# Side-chain preferences of a minibinder against a transposase

An exposed phenylalanine stands out on one strand of the target, a transposase, and two helices of a 90-residue minibinder gather around its ring. All structures and binding outcomes described here are computed, and none has been measured.

Target sequence: MQSETYRGYVLWGHAIREQSEIPERERYSASGTVTRSGKFVEASGILDVVDSESEAEQLGLEWARAWVDNHS

Starting binder: MSKKEIIKRLKKLINKLNEKDRKKAQSKFSKLTKDLAEAEKKYGEESEKTKKVEEIILTLIAFVYYLLKKNGFSTEEIAELFNKFLEMIQ

This is the structural model for those sequences.
């Protein structure tokens, strides 16, 4: 989980590991969350499924930044 | 509100979901609560390993918010659980 402050909000990038038949192939669901003043504002749901935890987190952060830009 | 109470309430909210979404969320919930208990016992509540599991549980809470909204349920309680859990793990 990665976070950053942006325009008075906190952006959260999430990765959750998906179950796989192939143990060596790790897949991650990407999602984002926006909070302000420690309170939940919105969440994206599943944006994509990717092979990297950090990629999933970045996709979530990108969604959250765009949400703030569209609602500010 | 305690961490155990938040997890208990999260379980109740997951049980409200339709069968397909409930099974997905229950599977993740069961694994994560087991992992949390193991990490707390082995390494302590303040360990990096325990905090990593707590971060993933926070992600599950955000996912359950999305599922509740998609299923047409109120999201006020799940949002409050997110707020309280986030405060506790920081």
């Amino acid at each position: 989980m990665q976070s950053e402050t942006y325009r008075g909000y906190v952006l959260w990038g999430h990765a959750i590991r998906e179950q796989s038949e192939i143990p060596e192939r790790e897949r991650y669901s990407a999602s984002g969350t926006v909070t302000r003043s420690g309170k939940f504002v919105e969440a994206s749901g599943i944006l994509d499924v990717v092979d990297s935890e950090s990629e999933a987190e970045q996709l979530g952060l990108e969604w959250a930044r765009a949400w703030v830009d569209n609602h500010s | 509100m305690s961490k155990k109470e938040i997890i208990k309430r999260l379980k109740k909210l997951i049980n409200k979901l339709n069968e397909k979404d409930r099974k997905k969320a229950q599977s993740k919930f069961s694994k994560l609560t087991k992992d949390l208990a193991e990490a707390e016992k082995k390494y302590g509540e303040e360990s990096e390993k325990t905090k990593k599991v707590e971060e993933i549980i926070l992600t599950l809470i955000a996912f359950v918010y999305y599922l509740l909204k998609k299923n047409g349920f109120s999201t006020e309680e799940i949002a409050e659980l997110f707020n309280k859990f986030l405060e506790m793990i920081q």

That ring, Phe40, meets binder Tyr65 from helix 3 and Ala79 and Phe82 from helix 4. Helix 3 also runs past target Met1, His14, Ile16 and the loop from Ser44 to Ile46. Every swap is made in the binder, and each mutant is built on and compared with the best design so far.

## Phe82Ile

Our model estimates that Phe82Ile greatly diminishes binding. The original ring lies against target Thr33, Thr35 and Phe40, whereas isoleucine reaches only Phe40. A branched side chain is probably a poor substitute for a flat ring here, and Phe82 stays.

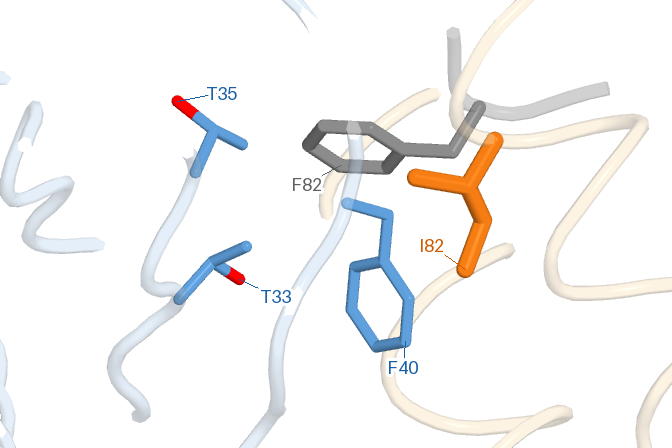
Phe82Ile, with the old side chain in gray, the new one in orange, and target Thr33, Thr35 and Phe40 in blue. Only one of the repeated predictions is pictured each time, with dashes for its possible hydrogen bonds; the text follows the consensus of the predictions, so the two can differ.

## Phe63Asp

Swap in Phe63Asp and the design is predicted to bind far more strongly. This helix 3 position trades a hydrophobic contact with target Ile46 for a hydrogen bond to target Ser31, while binder Tyr65 loses touch with target Ala43. The spot seems to suit a compact polar group better than a bulky ring. Asp63 is carried forward.

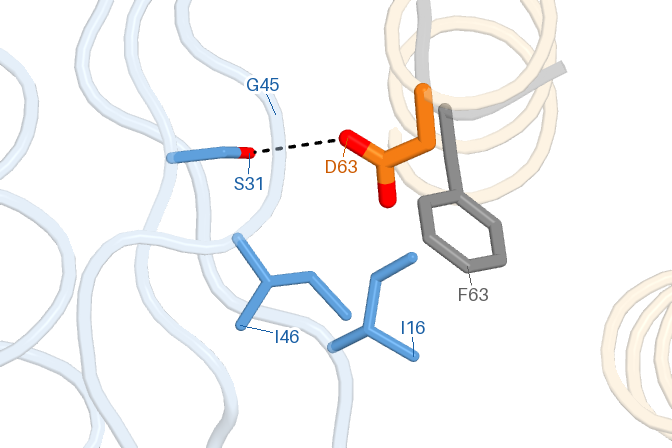
Phe63Asp beside target Ile16, Ser31, Gly45 and Ile46.

## Asn83His

With Asn83His, the best design so far is expected to remain much the better binder. On helix 4, asparagine rests against target Lys39 and hydrogen-bonds to the Phe40 backbone. Histidine bonds to the backbone of target Gly38 instead, which suggests that the placement of this bond matters.

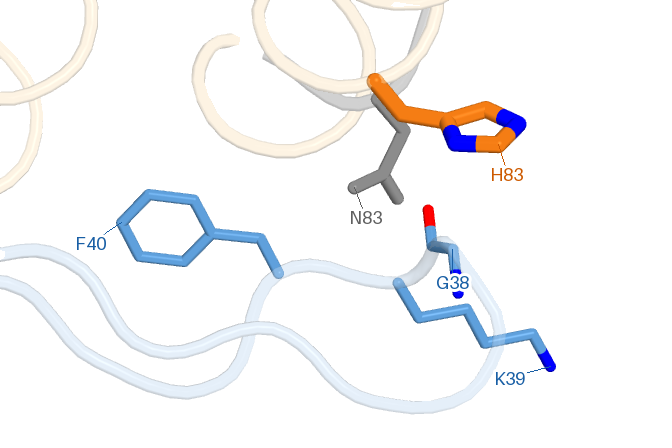
Asn83His with target Gly38, Lys39 and Phe40.

## Phe82Ser

In the Phe82Ser mutant, the binder's modelled hold on the target is far weaker. The complex cannot be placed reliably, so its contacts are unknown. Serine is presumably too small to replace the ring against target Phe40.

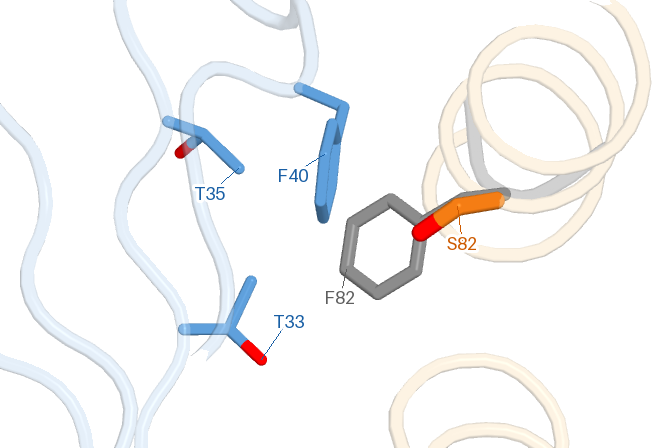
Phe82Ser near target Thr33, Thr35 and Phe40.

## Glu55Trp/Ile56His/Asp63Tyr

According to the model, Glu55Trp/Ile56His/Asp63Tyr likely diminishes binding sharply. Along helix 3, Trp55 keeps target Met1 and adds Trp12, His56 loses target Ile16, and Tyr63 exchanges the bond to target Ser31 for contact with Ile46. Returning a ring to position 63 is a plausible cost, although the three effects cannot be separated.

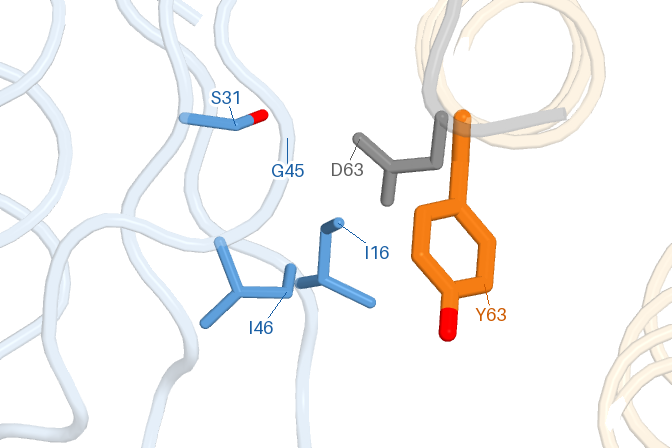
Asp63Tyr among target Ile16, Ser31, Gly45 and Ile46.

## Ala79Gly

Once Ala79Gly is made, the predicted interaction is weakened. Alanine's methyl group sits against target Phe40, which glycine hardly reaches. Both the lost packing and glycine's tendency to loosen a helix may contribute.

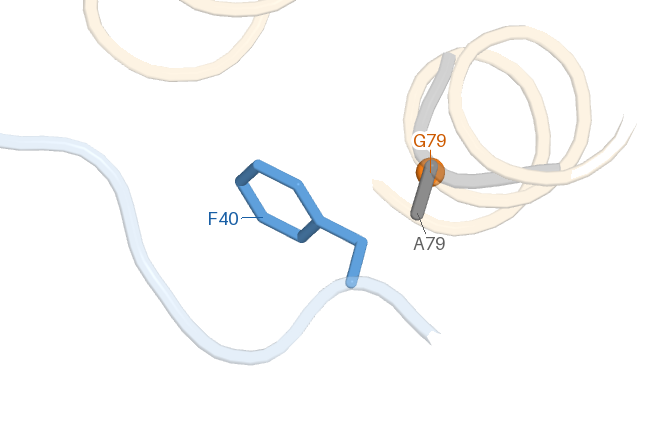
Ala79Gly next to target Phe40.

## Lys28Tyr

Our model estimates that Lys28Tyr leaves binding about the same. On helix 2, a salt bridge to target Glu18 gives way to packing against target Ile16 and Gln19. The two arrangements may be of similar value, and Lys28 is retained.

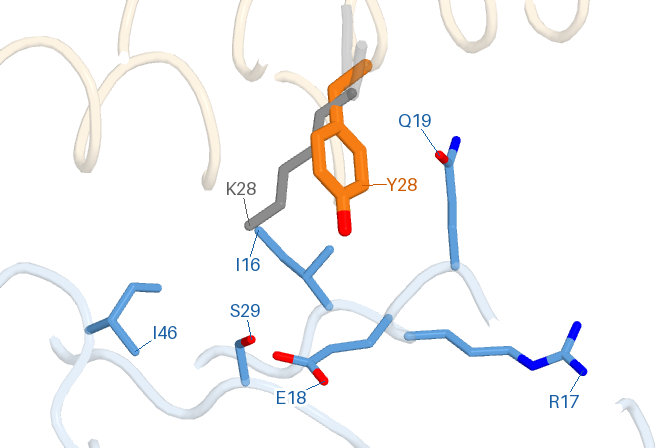
Lys28Tyr with target Ile16, Glu18, Gln19 and their neighbours.

## Asp63Gln/Lys69Arg/Phe82Leu

Swap in Asp63Gln/Lys69Arg/Phe82Leu and the binder ends up far weaker in the prediction. No dependable arrangement of the complex emerges. The swaps put at risk the bond to target Ser31, the salt bridge to target Glu42 and the ring contact with Phe40, so none can be blamed alone.

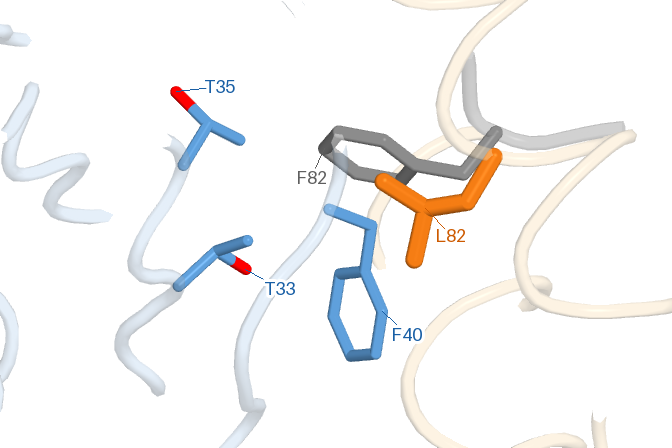
Phe82Leu near target Thr33, Thr35 and Phe40.

## Thr59Ala/Asn71Gln/Phe82His

With Thr59Ala/Asn71Gln/Phe82His, the best design so far is predicted to be outperformed. Ala59 on helix 3 still touches target His14 and Ile16 but lacks threonine's hydrogen bond to His14. Position 71 makes no lasting target contact before or after. His82 keeps target Phe40 and loses Thr33 and Thr35.

These contacts do not explain the gain, and no single swap can be credited. Isoleucine at 82 also touches only Phe40, so histidine's flat aromatic ring may be what makes it acceptable. All three swaps are carried forward, and in this design Asp63 only grazes the target.

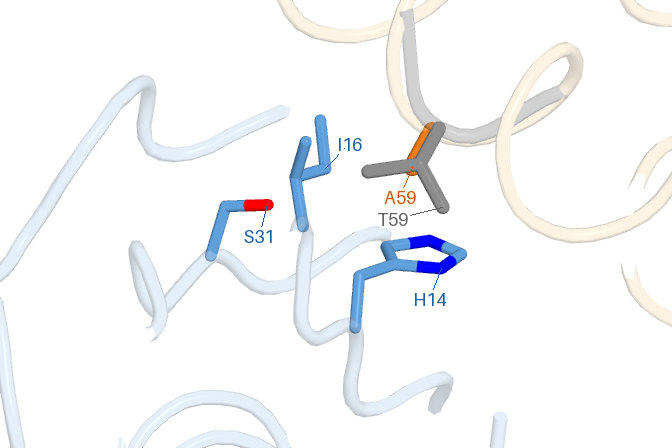
Thr59Ala beside target His14, Ile16 and Ser31.

## Tyr66Leu/Lys69Leu/Gln90Arg

In the Tyr66Leu/Lys69Leu/Gln90Arg mutant, the computed hold on the target is far weaker. Beforehand, Tyr66 covers target Ser44 and Gly45, Lys69 pairs with target Glu42, and the terminal Gln90 brushes target Trp12. The mutant's position is uncertain, but removing both a ring and a complementary charge from helix 3 could account for the loss.

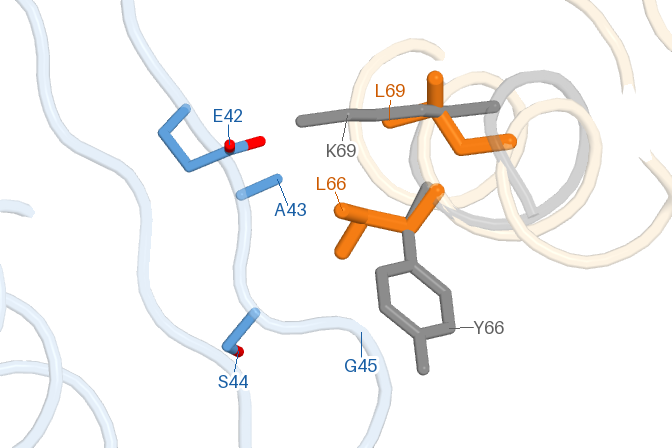
Tyr66Leu/Lys69Leu laid onto the earlier design's pose, with target Glu42, Ala43, Ser44 and Gly45.

## Ile56Glu/Asp63Asn/Asn83Asp

From what the model says, Ile56Glu/Asp63Asn/Asn83Asp likely has little effect on binding. Glu56 keeps target Ile16 and adds a salt bridge and a backbone hydrogen bond with target Arg17. Asn63 leans on target Ile46, and Asp83 preserves asparagine's contacts.

Binder Lys28 also gains contacts with Ile16 and the Arg17 backbone, but binder Lys31 now lies near Arg17's positive charge. That repulsion may offset the gains, and the swaps are not kept.

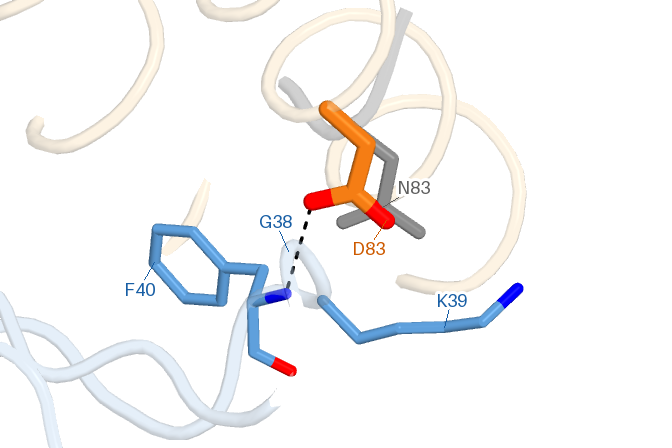
Asn83Asp with target Gly38, Lys39 and Phe40.

## Asp63Ser/Tyr65Phe/His82Ile

Once Asp63Ser/Tyr65Phe/His82Ile is made, the modelled interaction is severely undermined. Ser63 has no stable partner, Phe65 keeps target Phe40 and adds Ala43, and binder Leu58 gains target His14. Ile82 touches Phe40 as histidine does. The contacts offer little explanation, though the single Phe82Ile mutant makes the missing ring a suspect.

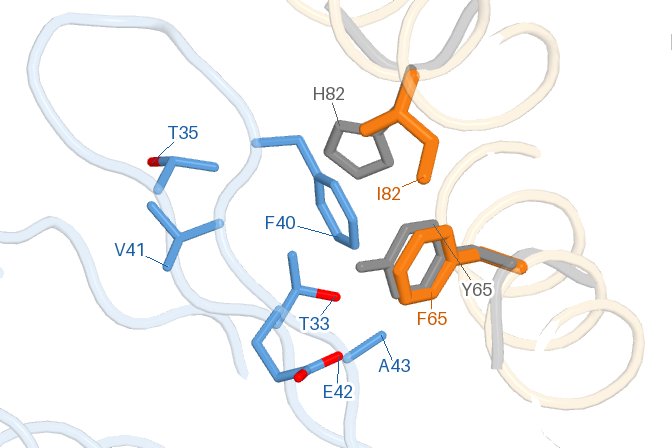
Tyr65Phe/His82Ile with target Thr33, Thr35 and Phe40 through Ala43.

## Lys28Ser/Asp63Leu/Leu86Tyr

Our model estimates that Lys28Ser/Asp63Leu/Leu86Tyr greatly reduces binding. Ser28 gives up target Glu18, Leu63 settles against target Gly45 and Ile46, and Tyr86 stays on target Trp12. Binder Ile56 also loses target Ile16. Hydrophobic bulk at 63 may again be unfavorable, although this mutant does not isolate it.

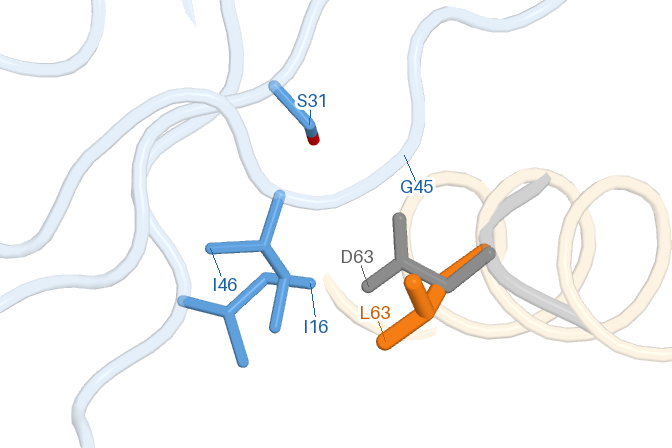
Asp63Leu among target Ile16, Ser31, Gly45 and Ile46.

## Leu58Trp

Swap in Leu58Trp and the expected result is a much weaker binder. Leucine on helix 3 lies against target Met1, whereas the mutant has no trustworthy placement. The large indole may not fit the space that leucine occupies.

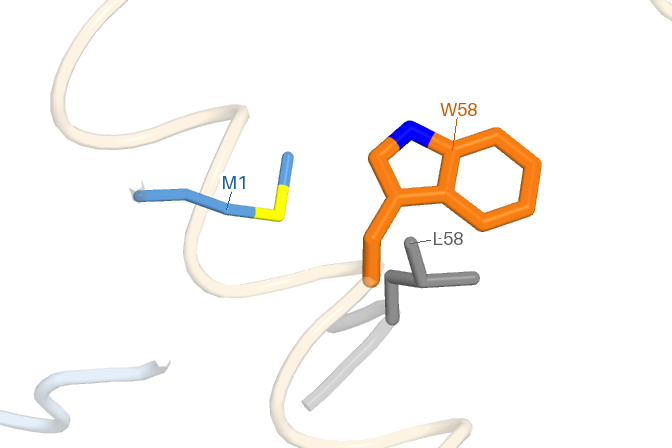
Leu58Trp beside target Met1.

## Tyr66Thr

If Tyr66Thr goes ahead, the best design so far is predicted to remain the better binder by a wide margin. Tyrosine spreads over target Ser44 and Gly45, where glycine leaves the backbone accessible. The new contacts cannot be assigned, but short, branched threonine probably fails to cover this surface.

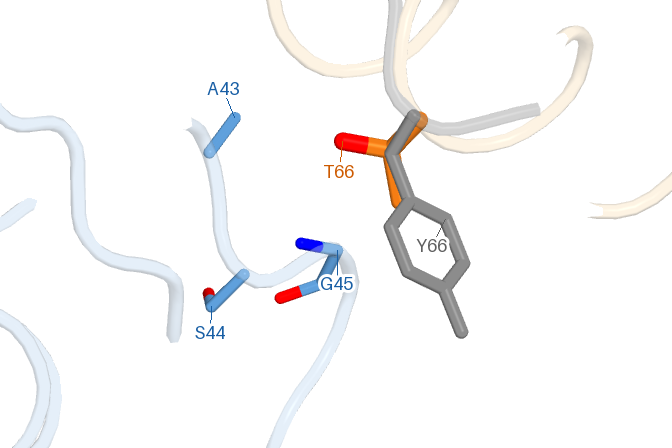
Tyr66Thr laid onto the earlier design's pose, with target Ala43, Ser44 and Gly45.

## Asn83Asp

In the Asn83Asp mutant, the binder's predicted hold is essentially unchanged. Aspartate keeps both the contact with target Lys39 and the bond to the Phe40 backbone. Similar length and an oxygen able to accept a hydrogen bond appear to matter more than charge. Asn83 is retained.

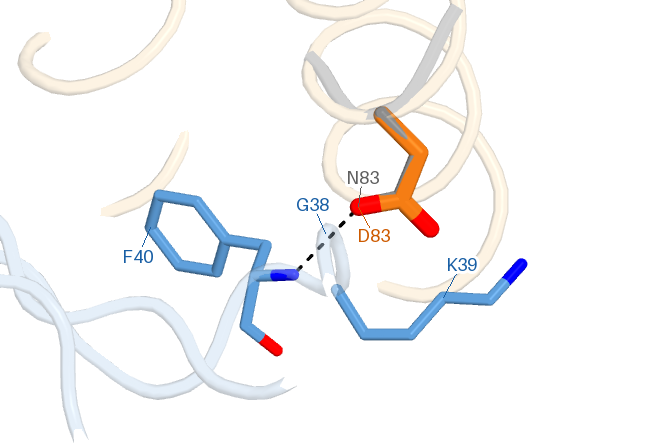
Asn83Asp against target Gly38, Lys39 and Phe40.

## Lys28Leu

The model suggests that Lys28Leu likely has no appreciable effect on binding. Leucine forfeits the salt bridge to target Glu18 and touches target Ile16. As with tyrosine, the bridge seems dispensable when packing replaces it. Lys28 stays.

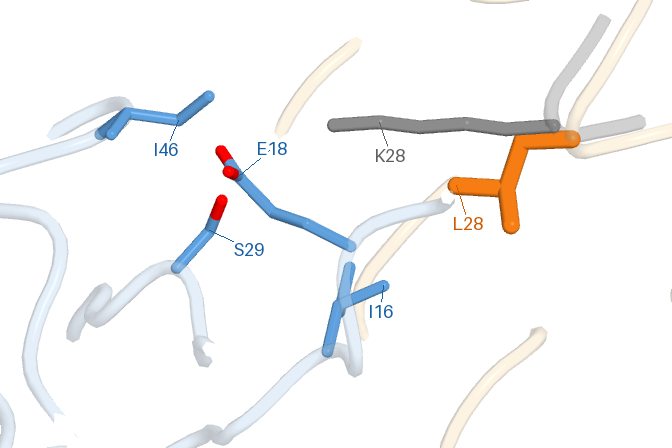
Lys28Leu near target Ile16, Glu18, Ser29 and Ile46.

## Asp63Asn

Once Asp63Asn is made, the computed interaction is preserved at about the same strength. Aspartate only skims target Ile16, Ser31, Gly45 and Ile46, while asparagine rests on Ile46. This suggests that neither a negative charge nor a steady Ser31 bond is required. Asp63 is retained.

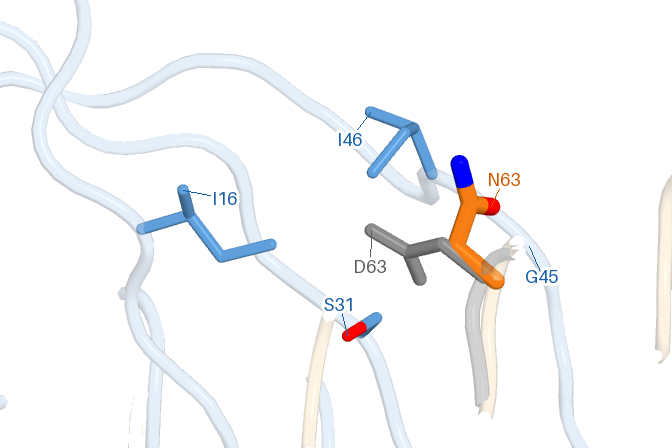
Asp63Asn among target Ile16, Ser31, Gly45 and Ile46.

## The resulting design and the target's preferences

The best design overall carries Thr59Ala/Phe63Asp/Asn71Gln/Phe82His. It is predicted to bind far better than the start, and its interface is modelled with confidence.

Final binder: MSKKEIIKRLKKLINKLNEKDRKKAQSKFSKLTKDLAEAEKKYGEESEKTKKVEEIILALIADVYYLLKKQGFSTEEIAELHNKFLEMIQ

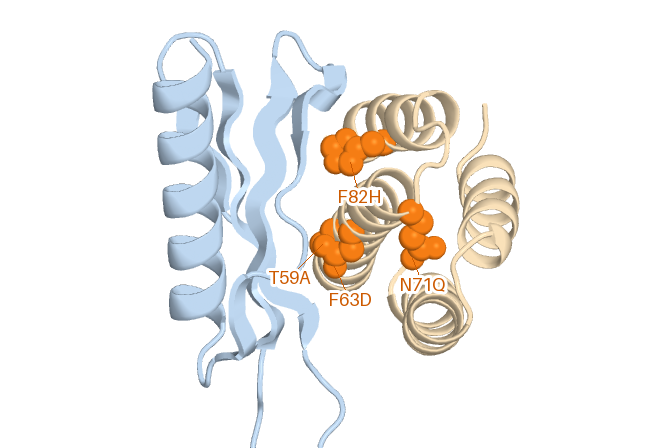
The final complex, with the target in pale blue, the binder in pale orange and the side chains that differ from the start as orange spheres.

The predictions favor a binder that surrounds target Phe40 with Tyr65, an alanine at 79 and a flat ring, histidine or phenylalanine, at 82. Asparagine or aspartate at 83 supplies the bond to the Phe40 backbone. On helix 3, they favor leucine at 58 against target Met1, tyrosine at 66 over target Ser44 and Gly45, and compact, polar aspartate or asparagine at 63.

Binder position 28 accepts lysine, tyrosine or leucine. Ile56 and Ala59 against target Ile16, Lys69 against target Glu42 and Leu86 against target Trp12 also belong to the interface, though none is tested alone. The predictions argue against hydrophobic bulk at 63, tryptophan at 58, threonine at 66, glycine at 79, histidine at 83 and loss of the ring at 82.